# Nanobody variants against the toxin RelE

The target is the bacterial addiction module toxin RelE: MLDFIYHTKFEKEIAALRRQFCNIDEAIKIFQRLCEVQFNTSSPQSIIAPAKLHRVKQSDIWTLWKIELAVPKSNLRPNQFPRLWFCVQGGRIAFLCIATHIDNYSDNGMADIALERATDIF

The starting nanobody, numbered sequentially along its chain, is: QVQLVESGGGVVQPGRSLRLSCAASGFISSFKVIGWYRQAPGKQRELVASINLKLGIISYADSVKGRFTISRDNSKNTMYLQMNSLKPEDTAVYYCATLVRVGKSVETYWGQGTQVTVSS

This is the structural model for those sequences.
């Protein structure tokens, strides 16, 4: 059973995104169930498509990932899905930041923010 | 230059207690979370306990909950791990560590470690 940790600023970002994506909370729950399999501490299995899951940074005790977060029951195309940055450390997963194309984000800028927020948790 | 120095390890019998110390120096304002980790022979290094210094949020590994207590002394820049009811499974080198932002990177700074041995 993985322990999911939400960074406080991620919680604010999710709250703002609920106006754009009414199913965003369901998307997070589905993703957490996928994480229980993909990042299982005893028997990990690669069930998330490699094209959607990107390794951003790796350290000796954690890995920073980015995923295109599929939103269920939406009329969205994959390039309209939000991007979620998260760290995995053993049995802990920290959700660090989330953004969409409407936010006019850059991948390098969001990765930089995620790394900074990781230092609040690890 | 961040420095972490552990102390307080030793050899004890099962059921006894030890208190580990982690003294921090250097850029202390850059410390957000300090954690205790341990590594037993042939095993991966694992989190034991951590504390967020600003928020006071404390986390424990399931294997030590109820037996270990993390605390801090801000006046001495020292963090403690009180280890009660020690078991042979707690035998490991114990490290304190913190993550620090360095430019575009995040670095983990480790102490040198202190050996804890629990045996009859």
């Amino acid at each position: 059973m993985l322990d999911f940790i939400y960074h406080t600023k991620f919680e604010k970002e999710i709250a703002a995104l609920r106006r754009q994506f009414c199913n965003i909370d369901e998307a997070i729950k589905i993703f957490q169930r996928l994480c229980e399999v993909q990042f299982n501490t005893s028997s990990p299995q690669s069930i998330i498509a490699p094209a959607k899951l990107h390794r951003v940074k790796q350290s000796d005790i954690w890995t920073l990932w980015k995923i295109e977060l599929a939103v269920p029951k939406s009329n969205l195309r994959p390039n309209q899905f939000p991007r979620l940055w998260f760290c995995v450390q053993g049995g802990r997963i920290a959700f660090l930041c989330i953004a969409t194309h409407i936010d006019n984000y850059s991948d390098n800028g969001m990765a930089d923010i995620a790394l900074e927020r990781a230092t609040d948790i690890f | 230059q961040v420095q972490l120095v552990e102390s307080g390890g030793g050899v004890v019998q099962p059921g006894r207690s030890l208190r580990l110390s982690c003294a921090a120096s250097g850029f202390i304002s850059s410390f957000k979370v300090i954690g205790w980790y341990r590594q037993a022979p042939g095993k991966q290094r694992e989190l034991v306990a951590s504390i967020n210094l600003k928020l006071g949020i404390i986390s424990y590994a399931d294997s030590v909950k109820g037996r270990f207590t993390i605390s801090r002394d801000n006046s001495k820049n020292t963090m403690y791990l009180q280890m009660n009811s020690l078991k042979p499974e707690d035998t490991a080198v114990y490290y304190c560590a913190t993550l620090v932002r360095v430019g575009k990177s995040v670095e983990t700074y480790w102490g040198q470690g202190t050996q804890v041995t629990v045996s009859s």

All structures and binding effects here are computed, so however plausible, they remain unmeasured predictions.

## Trial 1: V33R

Problem: Val33, in the binder's CDR1, rests against the target's Asp120, Ile121 and Phe122. What does arginine do here?

Solution: Predicted affinity falls sharply, and the starting design remains the current lead. No reliable bound pose emerges. A long, charged side chain probably fits poorly against this largely hydrophobic patch.

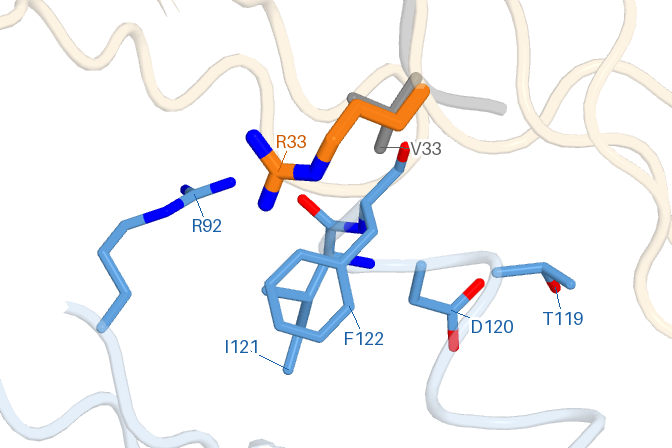
V33R overlaid on the earlier pose, with the old side chain gray, the new one orange, and target residues including Asp120, Ile121 and Phe122 blue. In every panel, a dashed line is a polar contact in that particular model; the description keeps to bonds found in a majority of the models.

## Trial 2: N52D

Problem: Asn52 in CDR2 hydrogen-bonds to the backbone of target Asp120. How does aspartate compare?

Solution: The replacement brings a large predicted loss, and the variant cannot be placed with confidence. Aspartate lacks asparagine's hydrogen-bond donor and may also be repelled by Asp120.

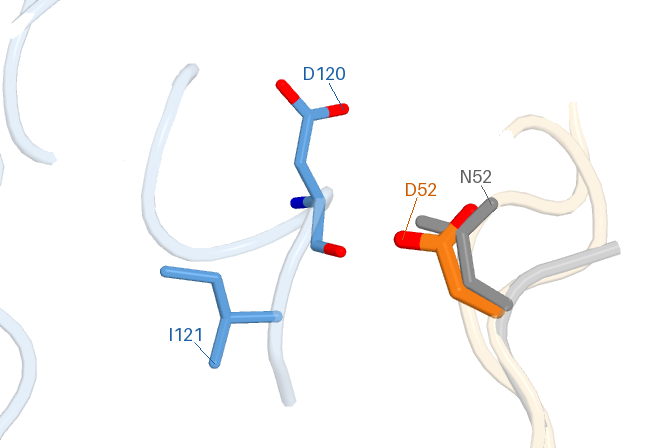
N52D overlaid on the earlier pose, beside target Asp120 and Ile121.

## Trial 3: S105D

Problem: Ser105 in CDR3 has no consistent contact with RelE. What happens when it becomes aspartate?

Solution: Predicted affinity rises, making this the current lead. Asp105 lies against target Lys57 and forms a salt bridge, the likely source of the gain. Nearby, binder Leu99 picks up target Ala118, while binder Val106 leaves target Thr119.

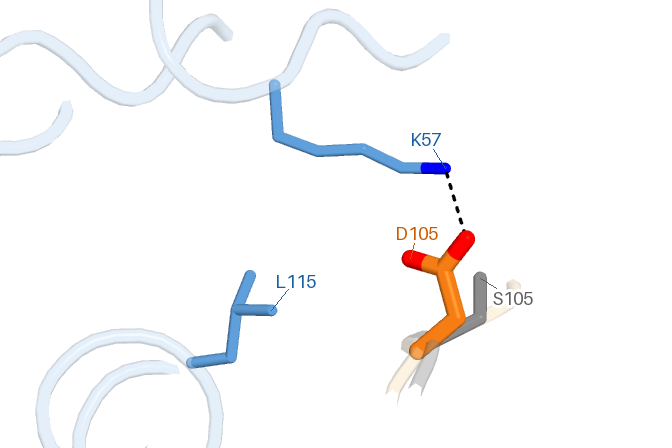
S105D with target Lys57 and Leu115.

## Trial 4: R101M

Problem: Arg101 in CDR3 forms salt bridges with target Asp112 and Glu116, hydrogen-bonds to the former's backbone and leans on the latter. How does methionine fare?

Solution: This variant is expected to be a weaker binder. Met101 touches target Glu116 and Thr119 but makes none of the polar links, and binder Lys32 loses its bridge to Glu116. This acidic helix appears to prefer a positive partner.

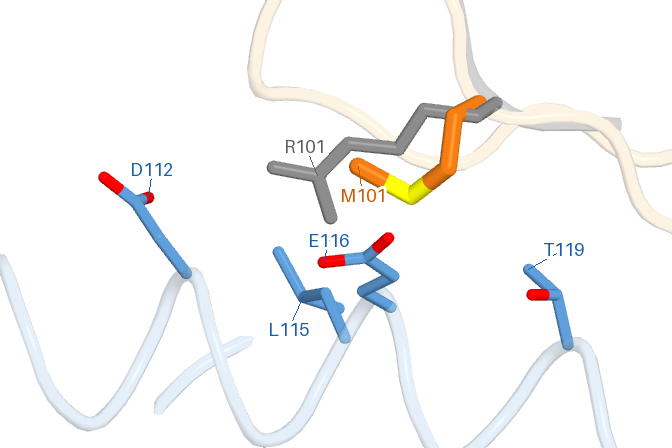
R101M with target Asp112, Leu115, Glu116 and Thr119.

## Trial 5: V100L

Problem: Val100 in CDR3 makes no lasting target contact. Does the longer leucine change anything?

Solution: It gives a predicted gain and joins the current lead. Leu100 only grazes target Thr119, so the contacts do not really explain why.

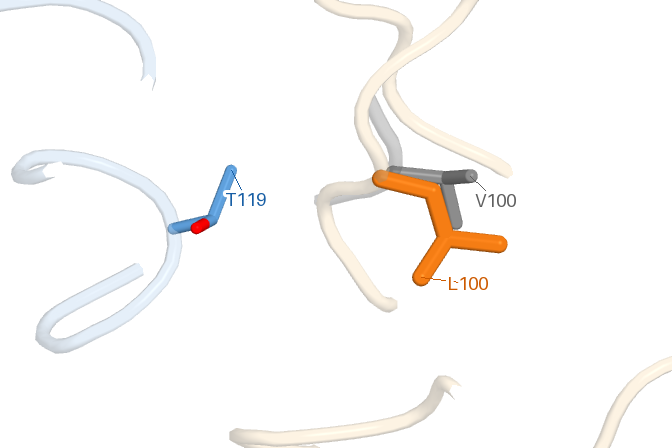
V100L with target Thr119.

## Trial 6: F31I and N52S

Problem: Phe31 in CDR1 has no regular target partner, and binder Asn52 now only brushes target Asp120. What do isoleucine and serine do together?

Solution: Predicted affinity rises, and both replacements are carried forward. Ile31 has no regular partner either, while Ser52 hydrogen-bonds to the Asp120 backbone. The binder's Leu47, Ser50 and Lys54 gain contacts with target Gln89, Arg92 and Asp120, respectively. The smaller serine may let CDR2 settle closer, but neither replacement is tested alone.

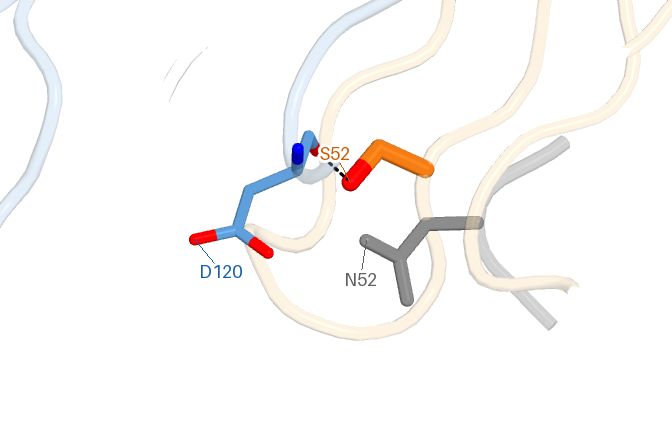
N52S with target Asp120.

## Trial 7: L99R

Problem: Leu99 in CDR3 nestles among the target's Trp62, Ala118, Thr119 and Phe122. What if it becomes arginine?

Solution: The result is expected to be a much weaker binder. Arg99 touches target Ile61 and Trp62 and hydrogen-bonds to the Phe122 backbone, but gives up Ala118 and Thr119. That bond probably cannot repay the cost of a charge in such nonpolar surroundings.

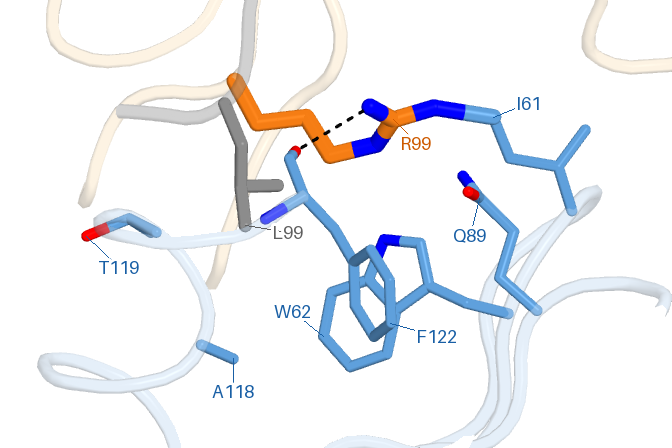
L99R with target Ile61, Trp62, Ala118, Thr119 and Phe122.

## Trial 8: S59F and R101V

Problem: Ser59 in CDR2 touches and hydrogen-bonds to target Arg92, while binder Arg101 pairs with target Asp112 and Glu116. How do two hydrophobic replacements perform?

Solution: Predicted affinity falls steeply. Phe59 still touches Arg92 and Val101 touches Glu116, but their polar links vanish, as does binder Ser50's bond to Arg92. A new salt bridge from binder Lys104 to Asp112 apparently cannot compensate. Either replacement, or both, could be responsible.

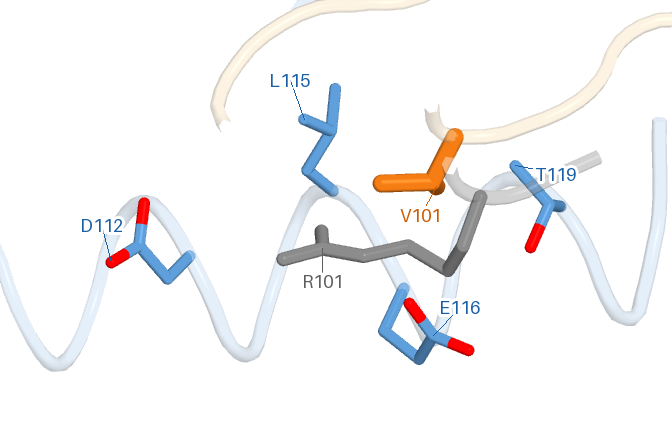
R101V with target Asp112, Leu115, Glu116 and Thr119.

## Trial 9: L99Y

Problem: Binder Leu99 contacts target Trp62, Ala118, Thr119 and Phe122. How does tyrosine suit these partly aromatic neighbors?

Solution: A large predicted loss follows. Tyr99 meets target Ile61, Trp62 and Phe122 but, like arginine, loses Ala118 and Thr119. Leucine's compact, branched shape seems to matter alongside its hydrophobicity.

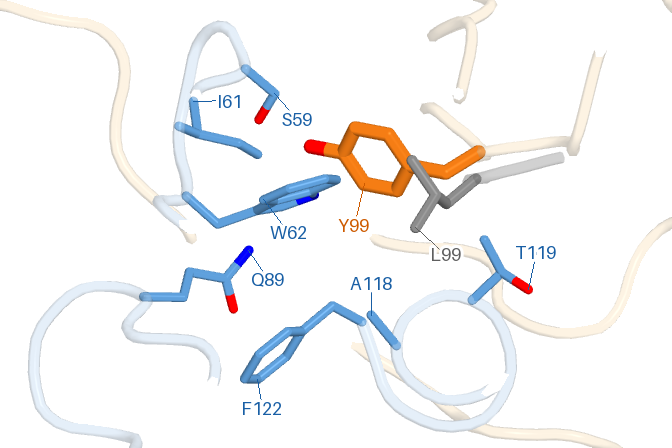
L99Y with target Ile61, Trp62, Ala118, Thr119 and Phe122.

## Trial 10: R101H

Problem: Binder Arg101 bridges target Asp112 and Glu116 and also touches Thr119. What is the effect of histidine?

Solution: Predicted affinity falls. His101 keeps only the packing against Glu116. Shorter and mostly neutral, it presumably lacks the reach and charge to engage both acids.

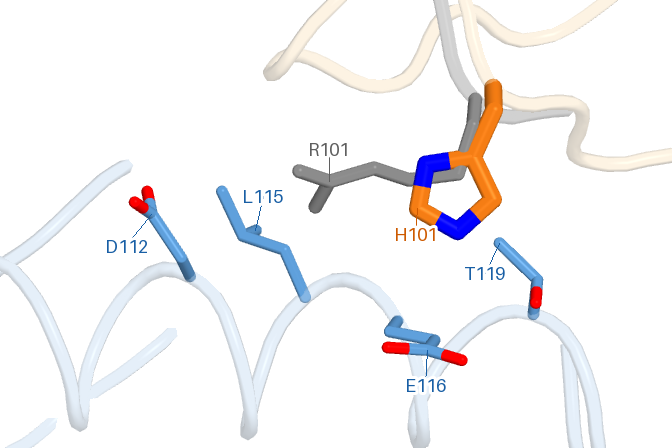
R101H with target Asp112, Leu115, Glu116 and Thr119.

## Trial 11: V106N

Problem: Val106 in CDR3 sits against target Lys57, Trp62 and Leu115. What does the similarly sized but polar asparagine do?

Solution: The variant is expected to be a far weaker binder, and its bound position is uncertain. An amide would likely shed water here without finding good hydrogen-bond partners.

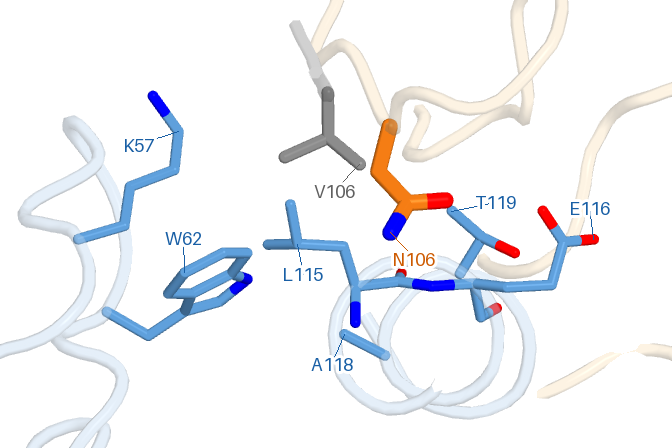
V106N overlaid on the earlier pose, near target Lys57, Trp62 and Leu115.

## Trial 12: V33R and L55Y

Problem: Binder Val33 and CDR2's Leu55 both touch target Asp120 and Ile121, with Val33 also reaching Phe122. What comes of pairing arginine with tyrosine?

Solution: The pair produces a large predicted loss, with no trustworthy pose to inspect. V33R did the same alone in the starting design, so it may be sufficient, and the effect of L55Y stays unknown.

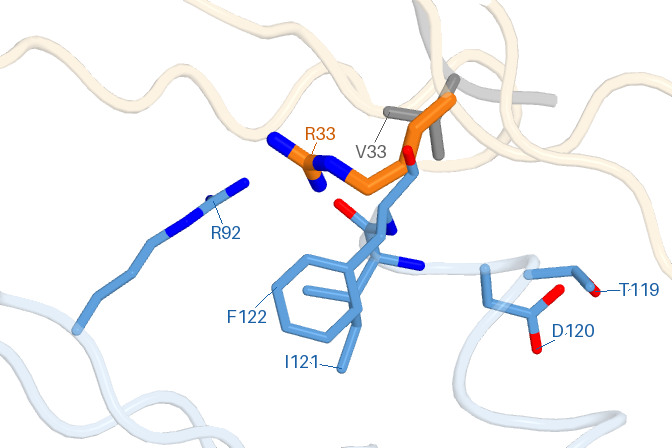
V33R overlaid on the earlier pose, near target Asp120, Ile121 and Phe122.

## Trial 13: R101Y

Problem: Binder Arg101 holds the backbone of target Asp112 as well as the charges of Asp112 and Glu116. How does tyrosine compare?

Solution: It yields a predicted loss. Tyr101 keeps the backbone bond and lies against target Leu115 and Glu116, but both salt bridges go. Binder Lys104 gains a bridge to Asp112, while binder Lys32 loses its own to Glu116. Reach and hydrogen bonding seem insufficient without the charge.

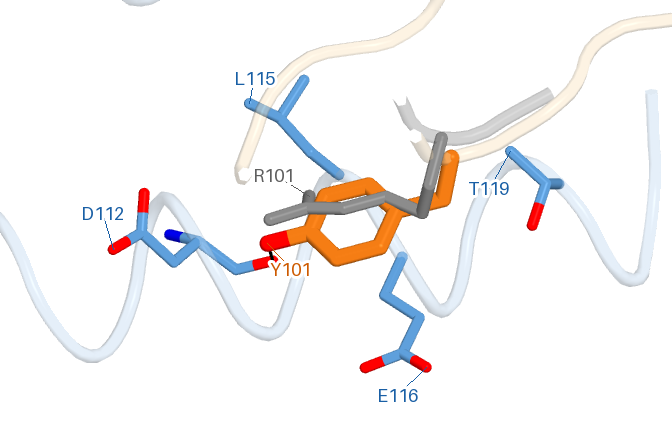
R101Y with target Asp112, Leu115, Glu116 and Thr119.

## Trial 14: V33S and R101L

Problem: Binder Val33 covers target Asp120, Ile121 and Phe122, and binder Arg101 engages target Asp112, Glu116 and Thr119. What happens with serine and leucine in their places?

Solution: Predicted affinity falls. Ser33 touches Ile121 and hydrogen-bonds to the backbones of Thr119 and Phe122. Leu101 touches only Glu116, which loses its bridge to binder Lys32. The missing salt bridges could account for the result, leaving serine's contribution unclear.

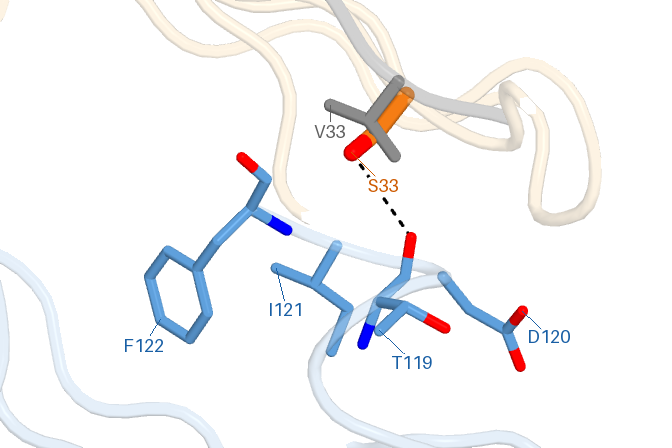
V33S with target Thr119, Asp120, Ile121 and Phe122.

## Trial 15: S59N and R101Y

Problem: Binder Ser59 hydrogen-bonds to target Arg92, and binder Arg101 pairs with target Asp112 and Glu116. How do asparagine and tyrosine fare together?

Solution: The predicted loss is large. Tyr101 makes the same contacts as in trial 13. Asn59 touches Arg92 without a hydrogen bond, and binder Ser50 loses its bond too, although binder Tyr60's backbone gains one. Since R101Y alone costs less, S59N probably adds harm by disturbing the bonds around Arg92.

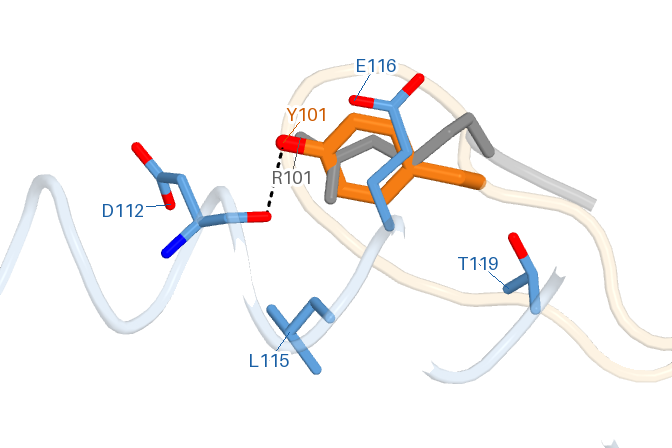
R101Y in the double variant, with target Asp112, Leu115, Glu116 and Thr119.

## What RelE wants from a binder

The best design in the series comes from trial 6. It carries F31I, N52S, V100L and S105D, has a confidently modelled interface, and is expected to be a much stronger binder than the start.

Its sequence is: QVQLVESGGGVVQPGRSLRLSCAASGFISSIKVIGWYRQAPGKQRELVASISLKLGIISYADSVKGRFTISRDNSKNTMYLQMNSLKPEDTAVYYCATLLRVGKDVETYWGQGTQVTVSS

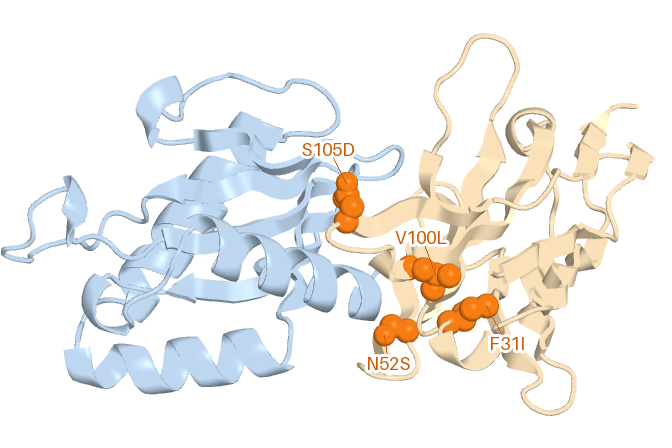
The final complex, with RelE pale blue, the nanobody pale orange and the side chains changed from the start as orange spheres.

The predictions favor compact hydrophobic side chains at binder positions 33, 99 and 106, facing the target's Trp62, Leu115, Ala118, Ile121 and Phe122. Around these, they favor complementary charges: binder Arg101 for target Asp112 and Glu116, and binder Asp105 for target Lys57. Binder Lys32, never varied here, adds bridges to target Glu116 and Asp120.

In CDR2, small hydrogen-bonding residues appear to fit, with Ser52 at the backbone of target Asp120, and Ser50 and Ser59 at target Arg92. Leucine is preferred to valine at binder position 100, for unclear reasons.

On the binder, the predictions argue against arginine at 33, arginine or tyrosine at 99, asparagine at 106 and aspartate at 52. They also disfavor giving up the charge of Arg101 and, more tentatively, replacing Ser59 with a larger residue.